# Side-chain replacements in an antibody Fv against a YdhG-like protein

The target is a bacterial YdhG-like domain-containing protein.

Target sequence: MTPPPPITDPGVAAVFQAYPEPLRERLLALRTLVYEAAPSPLTESLKWGQPAWRRTDGRGTTVRLDALKGVDGGHALYVHCQTSLVDTFRGLYGDQLRFEGDRAILLSLDQPAPREALAHCIGLALSYRT

Starting Fv, with heavy and light chains each numbered sequentially: VH: QVQLVQSGAEVKKPGASVKVSCKASGYTSDDGATHWVRQAPGQGLEWMGRILLFIGYSKYAPRLQDRVTMTRDTSTSTVYMELSSLRSEDTAVYYCARRANIKFYYWGQGTTVTVSS VL: DVVMTQSPLSLPVTLGQPASISCKSSQSFPAKYGFRSLNWFQQRPGQSPRRLIYEISNRDSGVPDRFSGSGSGTDFTLKISRVEAEDVGVYYCMQSLYYPHTFGQGTRLEIK

Predicted complex (target, then binder):
């Protein structure tokens, strides 16, 4: 297993450092999964104050991660809301994943991360309309 | 299918400690959480805390925080709950529980701990 | 701590009749985050608890459809459309949205 690139964007690094444990460790693990699912090199940045990834070649759409405030152990993976991505995810994984609107996969520390489903969803987002 | 099998009943004196084990079988995920819940005789359920299996991080109910420790051994798929400085009011059945996914939630068979002089 | 208050605490029911159990929380469960972590558990005499309902209204695997959950905000309800003899036991609501996680006091269902 190849480790992900180090975080070089100072804003992204600061956001990850601000997450409380154990959410920081989970969100860092999901960052690794983003790179594992990526079809090509990624640019890491902040979007709306959240860690975000998009292919460096400008193709595909942005994937974001964040903690959910006020929810014990809650976090989410976000995709672009003006796409068909979440509708596609519901069709594929509606009995494994929980969603919010057209933009989010909702996650909890209480259950195992569904890594294969998440990796597939991340790959679809990063390859959207390629 | 997950089964959660707990260690056997224990009789302890006040001031001692008890360590209850909870072994998962038929399922190999070392992610998610195992919760501990206890039930004193004739009483309701009390949440004691949880341990996150991936990194071993634990979070405890505030009224037990100073006396409870949860640990895990990923090589044996076993979680432990240790309660120290036992009192008679700690007499209870102790359960482990975990969510395998959205659709499945499993409980151990319970471990009776009796604290008496 | 979020307090979960069940009523009634004792519920004698005639076989074949409906039953309803109320659970009220001291804090609201906002819908926005989708983690409506209000659960219902059944504990039959001498047994470990069993989850019946998760996320307010979803039946766990293998739970008969005579069990249903509903509610929002602070008010939640478990209903049994037609009580059967195997339904005897104690029913608990539980919230896992806020720290620490908390149970209601339990409602003892009996056949009268």
């Amino acid at each position: 297993m190849t480790p992900p690139p180090p975080i070089t964007d100072p804003g992204v690094a600061a956001v990850f450092q601000a997450y409380p444990e154990p959410l920081r460790e989970r969100l860092l693990a999901l960052r690794t999964l983003v790179y594992e699912a990526a079809p090509s090199p990624l640019t890491e940045s902040l979007k709306w104050g959240q860690p975000a990834w998009r292919r460096t070649d400008g193709r595909g759409t942005t994937v974001r991660l964040d903690a959910l405030k006020g929810v014990d152990g809650g976090h989410a993976l976000y995709v672009h809301c003006q796409t068909s991505l979440v509708d596609t995810f519901r069709g594929l994984y509606g009995d494994q994943l929980r969603f919010e609107g057209d933009r989010a996969i909702l996650l909890s520390l209480d259950q195992p991360a569904p890594r294969e489903a998440l990796a597939h969803c991340i790959g679809l987002a990063l390859s959207y309309r390629t | 299918q997950v089964q959660l099998v707990q260690s056997g009943a224990e009789v302890k004196k006040p001031g001692a400690s008890v360590k209850v084990s909870c072994k998962a079988s038929g399922y190999t995920s070392d992610d998610g959480a195992t919760h501990w819940v206890r039930q004193a005789p004739g009483q309701g359920l009390e949440w004691m805390g949880r341990i996150l299996l991936f990194i071993g991080y634990s979070k405890y109910a505030p009224r037990l925080q100073d006396r409870v420790t949860m640990t895990r051994d990923t090589s044996t798929s076993t979680v432990y709950m240790e309660l120290s400085s036992l009192r008679s009011e700690d007499t209870a059945v102790y359960y482990c529980a975990r969510r395998a996914n959205i659709k499945f939630y499993y409980w151990g068979q319970g471990t009776t701990v009796t604290v008496s002089s | 701590d979020v307090v979960m208050t069940q009523s009634p605490l004792s519920l004698p029911v005639t076989l074949g009749q409906p039953a309803s159990i109320s659970c009220k929380s001291s804090q609201s469960f906002p819908a926005k985050y989708g983690f409506r972590s209000l659960n219902w558990f059944q504990q039959r005499p001498g047994q470990s608890p069993r989850r019946l309902i998760y996320e307010i209204s979803n039946r766990d695997s293998g739970v008969p459809d005579r069990f249903s959950g509903s509610g929002s905000g602070t008010d939640f309800t478990l209903k049994i459309s037609r009580v059967e003899a195997e339904d005897v036991g104690v029913y608990y609501c539980m919230q896992s949205l806020y720290y620490p996680h908390t149970f209601g006091q339990g409602t003892r269902l009996e056949i009268k």

All structures and outcomes described here are computed, and none has been measured in the laboratory.

## Heavy Arg99His

In the starting design, the initial baseline, heavy Arg99 of CDR-H3 rests against target Gln111. With histidine here, the candidate is predicted to bind better and becomes the baseline. Histidine keeps that contact, while heavy Arg50 gains a salt bridge to target Asp110 and heavy His35 loses its packing against it. Removing a neighboring positive charge may help heavy Arg50 reach the aspartate.

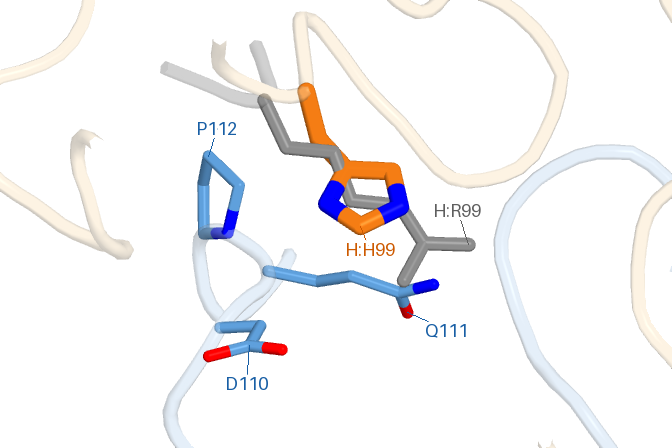
Heavy Arg99His beside target Asp110, Gln111 and Pro112, with the old side chain gray, the new one orange and the target blue. Only one of the repeated predictions is pictured each time, with dashes for its possible hydrogen bonds; the description keeps to bonds found in a majority of the models.

## Heavy Asp31Glu and Ile55Phe

Heavy Asp31 in CDR-H1 forms a salt bridge with target Arg26, touches target Pro112 and hydrogen-bonds to the backbone of target Ala113. Heavy Ile55 in CDR-H2 contacts target Glu25. Replacing both gives far worse predicted binding, and the baseline stands. The candidate cannot be placed reliably on the target, so neither replacement can be singled out.

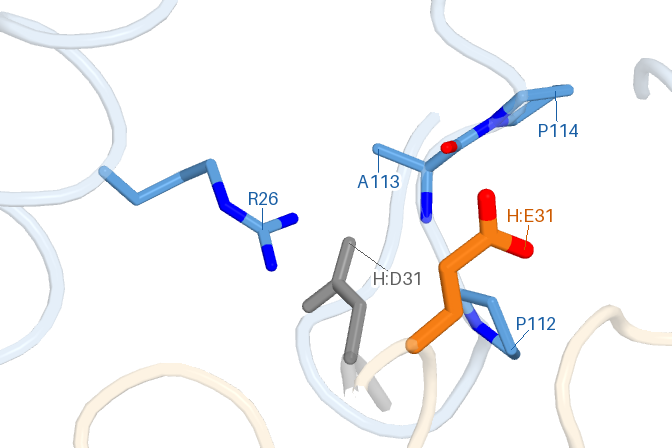
Heavy Asp31Glu overlaid on the baseline pose, near target Arg26, Pro112, Ala113 and Pro114.

## Heavy Gly32Thr

Heavy Gly32 in CDR-H1 grazes the target loop from Leu109 to Pro112. The threonine candidate is predicted to bind far worse and is dropped. No dependable model of the complex emerges, but a branched side chain plausibly lacks room so near the loop.

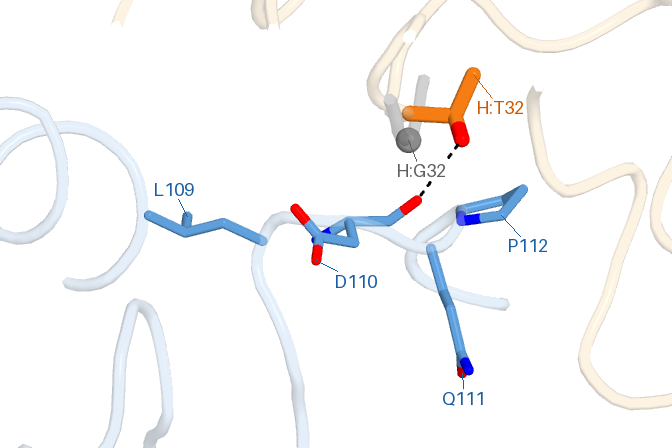
Heavy Gly32Thr with target Leu109 through Pro112.

## Heavy Leu52Trp and light Arg36Thr

Heavy Leu52 in CDR-H2 lies against target Pro22 and Leu109, whereas light Arg36 in CDR-L1 has no consistent target partner. Predicted binding is better, and both replacements enter the baseline. Tryptophan retains the nonpolar contacts and adds a hydrogen bond to the backbone of target Leu109, while light Thr36 remains unengaged. The indole is the likelier contributor, although this candidate does not separate the two.

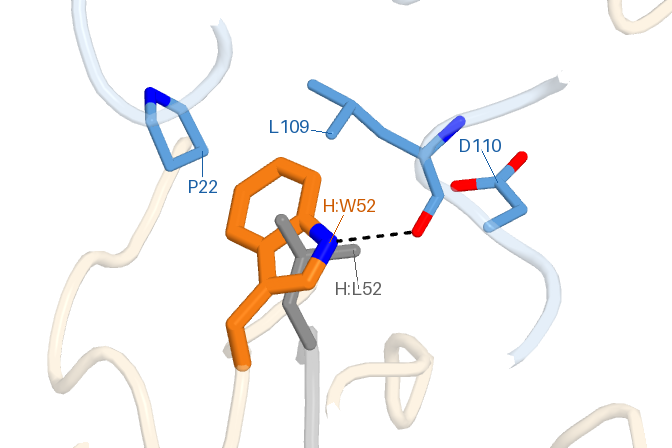
Heavy Leu52Trp with target Pro22, Leu109 and Asp110.

## Heavy Gly32Tyr and Ile102Glu

Heavy Gly32 skims target residues 109–112, and heavy Ile102 in CDR-H3 contacts target Gln96, Leu97 and Arg98. This candidate is predicted to bind far worse, so neither replacement is kept. Tyrosine meets target Gln111 and Pro112, but the hydrogen bonds from heavy Asp31 to target Ala113 and from heavy Ala33 to target Asp110 disappear. Glutamate only brushes target Gln96. Crowding at CDR-H1, lost packing at CDR-H3, or both could be responsible.

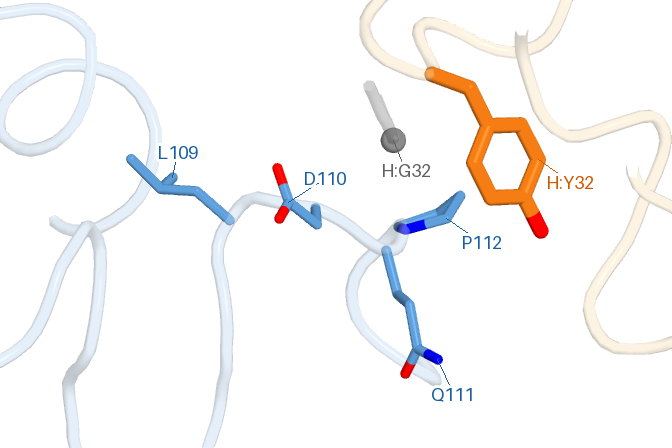
Heavy Gly32Tyr with target Leu109 through Pro112.

## Heavy Lys103Arg

Heavy Lys103 in CDR-H3 sits against target Asp95. Arginine leaves predicted binding about the same, and the baseline retains lysine. The new side chain makes only marginal contact with the aspartate, suggesting that close packing matters little when the positive charge is preserved.

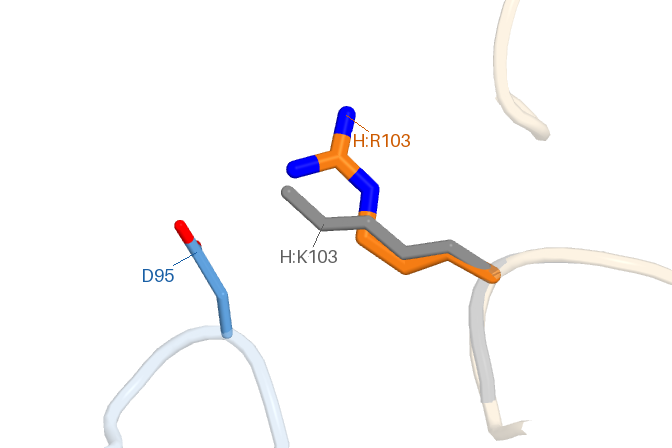
Heavy Lys103Arg with target Asp95.

## Heavy Gly32Gln and light Tyr99Glu

Heavy Gly32 lies just within reach of target residues 109–112, as light Tyr99 in CDR-L3 does of target Asp72. The double replacement is predicted to bind worse and is set aside. The pose shifts, with glutamine against target Pro112 and glutamate lacking a steady partner. New packing appears elsewhere, but heavy Asp31 loses its bonds to target Arg26 and Ala113, and heavy Ala33 its backbone bond to target Asp110. This again suggests crowding at heavy position 32, though the light replacement may contribute.

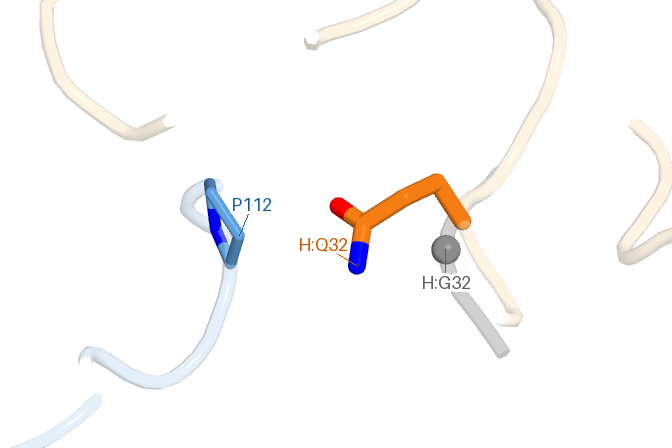
Heavy Gly32Gln near target Pro112, with the baseline binder overlaid on the new pose.

## Heavy Tyr57Arg

Heavy Tyr57 in CDR-H2 covers target Glu21 and Pro22. With arginine, predicted binding is essentially unchanged, so tyrosine stays. Arginine keeps both contacts and adds a salt bridge to target Glu25. However, heavy Lys59 loses its bridge to target Asp72, and the hydrogen bond of heavy Trp52 moves from target Leu109 to Asp110. Gains and losses appear to cancel.

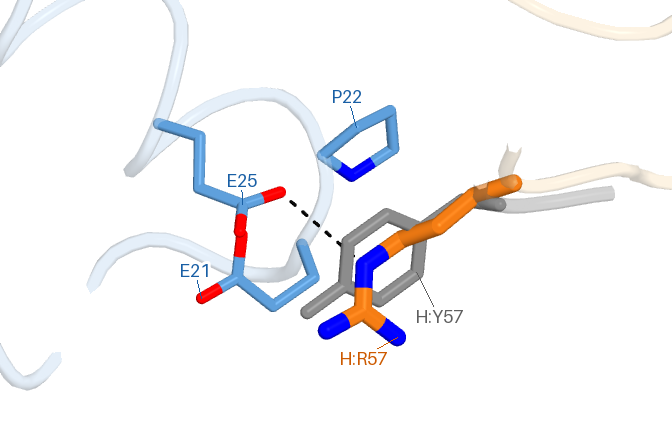
Heavy Tyr57Arg with target Glu21, Pro22 and Glu25.

## Heavy Ile55Tyr

In the baseline, heavy Ile55 touches target Pro22 and Glu25. The tyrosine candidate is predicted to bind far better and is carried forward. Tyrosine preserves those contacts and extends to Arg26 on the target helix, adding packing and a hydrogen bond. Light Phe35 also gains contact with target Ser108. The longer ring with its polar tip probably suits this partly charged surface.

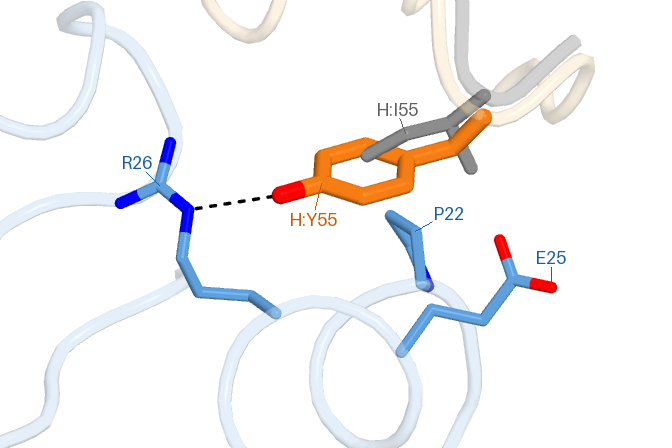
Heavy Ile55Tyr with target Pro22, Glu25 and Arg26.

## Heavy His35Lys and light Phe35Asn

Heavy His35 in CDR-H1 is in faint contact with target Asp110. Light Phe35 in CDR-L1 nestles among target Leu68, Arg98, Leu106, Leu107 and Ser108. Predicted binding becomes far worse, and the candidate is discarded. Lysine remains marginal, asparagine makes no lasting contact, and light Lys32 loses its salt bridge to target Glu100. Removing the ring from a leucine-rich patch is the likelier cause, but its effect is not isolated.

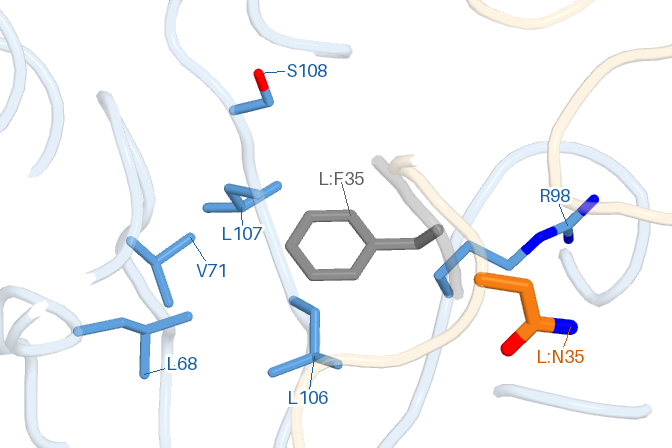
Light Phe35Asn with target Leu68, Val71, Arg98 and Leu106 through Ser108.

## Light Leu97Val

Light Leu97 in CDR-L3 contacts target Val71 and shares a backbone hydrogen bond with target Asp72. The valine candidate is predicted to bind about as well as the baseline and is not adopted. The backbone bond survives, but the side-chain contact is lost, suggesting that it is dispensable. Elsewhere, heavy Ile102 gains contact with target Gln111 and light Lys32 loses its salt bridge.

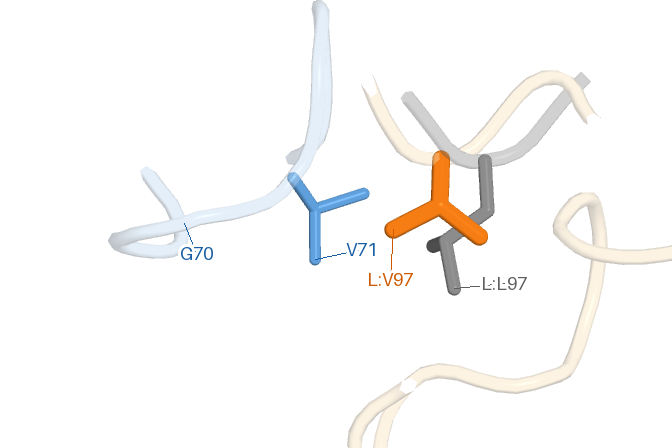
Light Leu97Val with target Gly70 and Val71.

## Heavy Tyr55Val

Heavy Tyr55 spans target Pro22, Glu25 and Arg26, hydrogen-bonding to the arginine. Valine makes predicted binding far worse, and tyrosine is retained. The short side chain reaches only target Glu25, and heavy Asp31 loses its backbone hydrogen bond to target Arg26. Like isoleucine, valine seems to lack the reach and polar group this site favors.

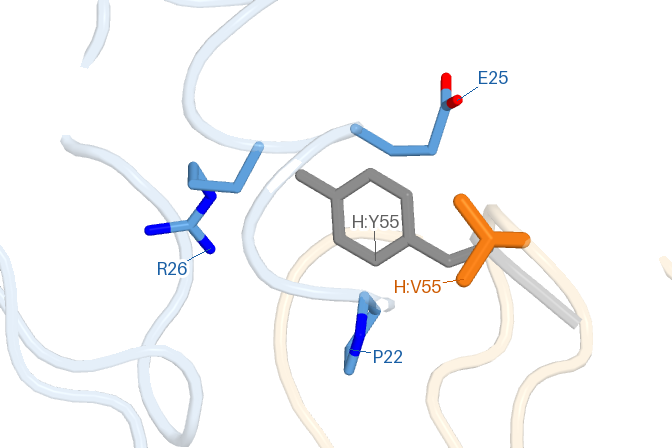
Heavy Tyr55Val with target Pro22, Glu25 and Arg26.

## Heavy Asp31Ile

Heavy Asp31 now holds target Arg26 through a salt bridge and a backbone hydrogen bond, and also bonds to the backbone of target Ala113. Far worse binding is predicted with isoleucine, leaving the baseline in place. Only a glancing contact with the arginine remains, presumably because a hydrocarbon cannot supply the carboxylate's polar interactions.

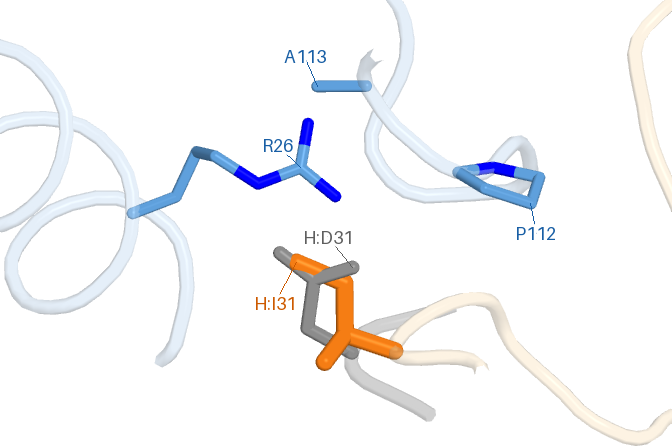
Heavy Asp31Ile with target Arg26, Pro112 and Ala113.

## Heavy Asp31Gln

Glutamine replaces the same heavy Asp31 that links target Arg26 and Ala113. The candidate is predicted to bind far worse and is not kept. Although polar, glutamine only grazes these residues and their neighbors. The site appears to need aspartate's charge, its short length, or both.

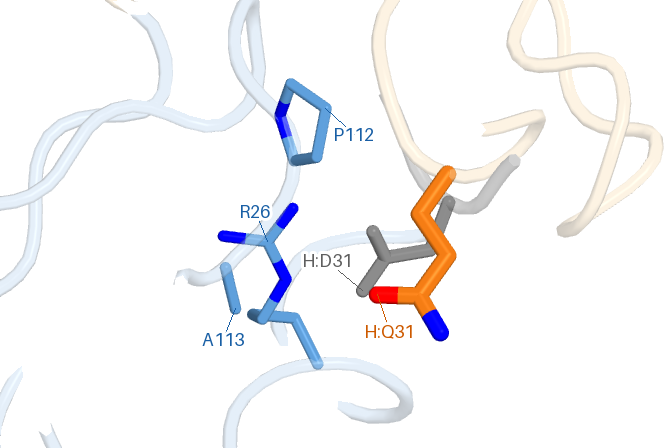
Heavy Asp31Gln with target Arg26, Pro112 and Ala113.

## Heavy Trp52Leu

Heavy Trp52 rests on target Pro22 and Leu109 and hydrogen-bonds to the latter's backbone. Restoring leucine gives far worse predicted binding, so tryptophan remains. Leucine keeps the packing but cannot donate that bond. Heavy Arg50 also loses its salt bridges to target Asp72 and Asp110, and heavy Asp31 its backbone bond to target Arg26. Because light Thr36 is still present, this candidate isolates the value of tryptophan, which may also steady neighboring contacts.

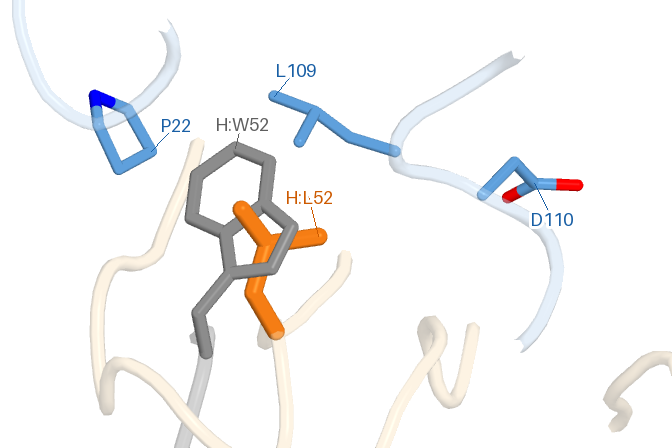
Heavy Trp52Leu with target Pro22, Leu109 and Asp110.

## The resulting design and what the target favors

The best design carries heavy Leu52Trp, Ile55Tyr and Arg99His with light Arg36Thr. It is predicted to bind far better than the starting Fv, and its interface is modelled with confidence.

Final sequence: VH: QVQLVQSGAEVKKPGASVKVSCKASGYTSDDGATHWVRQAPGQGLEWMGRIWLFYGYSKYAPRLQDRVTMTRDTSTSTVYMELSSLRSEDTAVYYCARHANIKFYYWGQGTTVTVSS VL: DVVMTQSPLSLPVTLGQPASISCKSSQSFPAKYGFTSLNWFQQRPGQSPRRLIYEISNRDSGVPDRFSGSGSGTDFTLKISRVEAEDVGVYYCMQSLYYPHTFGQGTRLEIK

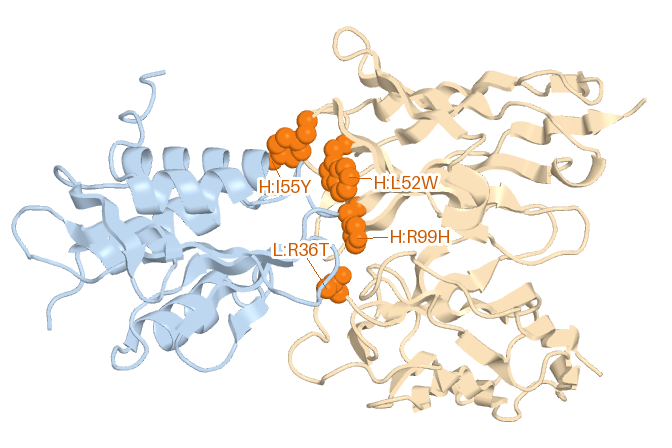
The whole final complex, with the target pale blue, the binder pale orange and the replaced side chains as orange spheres.

The predictions favor aromatic side chains that can also hydrogen-bond in CDR-H2: heavy Trp52 against target Pro22 and Leu109, and heavy Tyr55 reaching target Arg26. In CDR-H1 they favor a short acid, heavy Asp31, between target Arg26 and Ala113. Beside it, heavy Gly32 probably lets heavy Ala33 pair with the backbone of target Asp110. Histidine is preferred to arginine at heavy position 99, with heavy Arg50 bridging target Asp72 and Asp110. Less directly, the results support a hydrophobic ring at light position 35, over target Leu68 and Leu106.

Heavy positions 57 and 103 and light position 97 tolerate the replacements tried, without predicted gain. The predictions argue against adding a side chain at heavy position 32, replacing heavy Asp31, or using smaller aliphatic residues at heavy positions 52 and 55.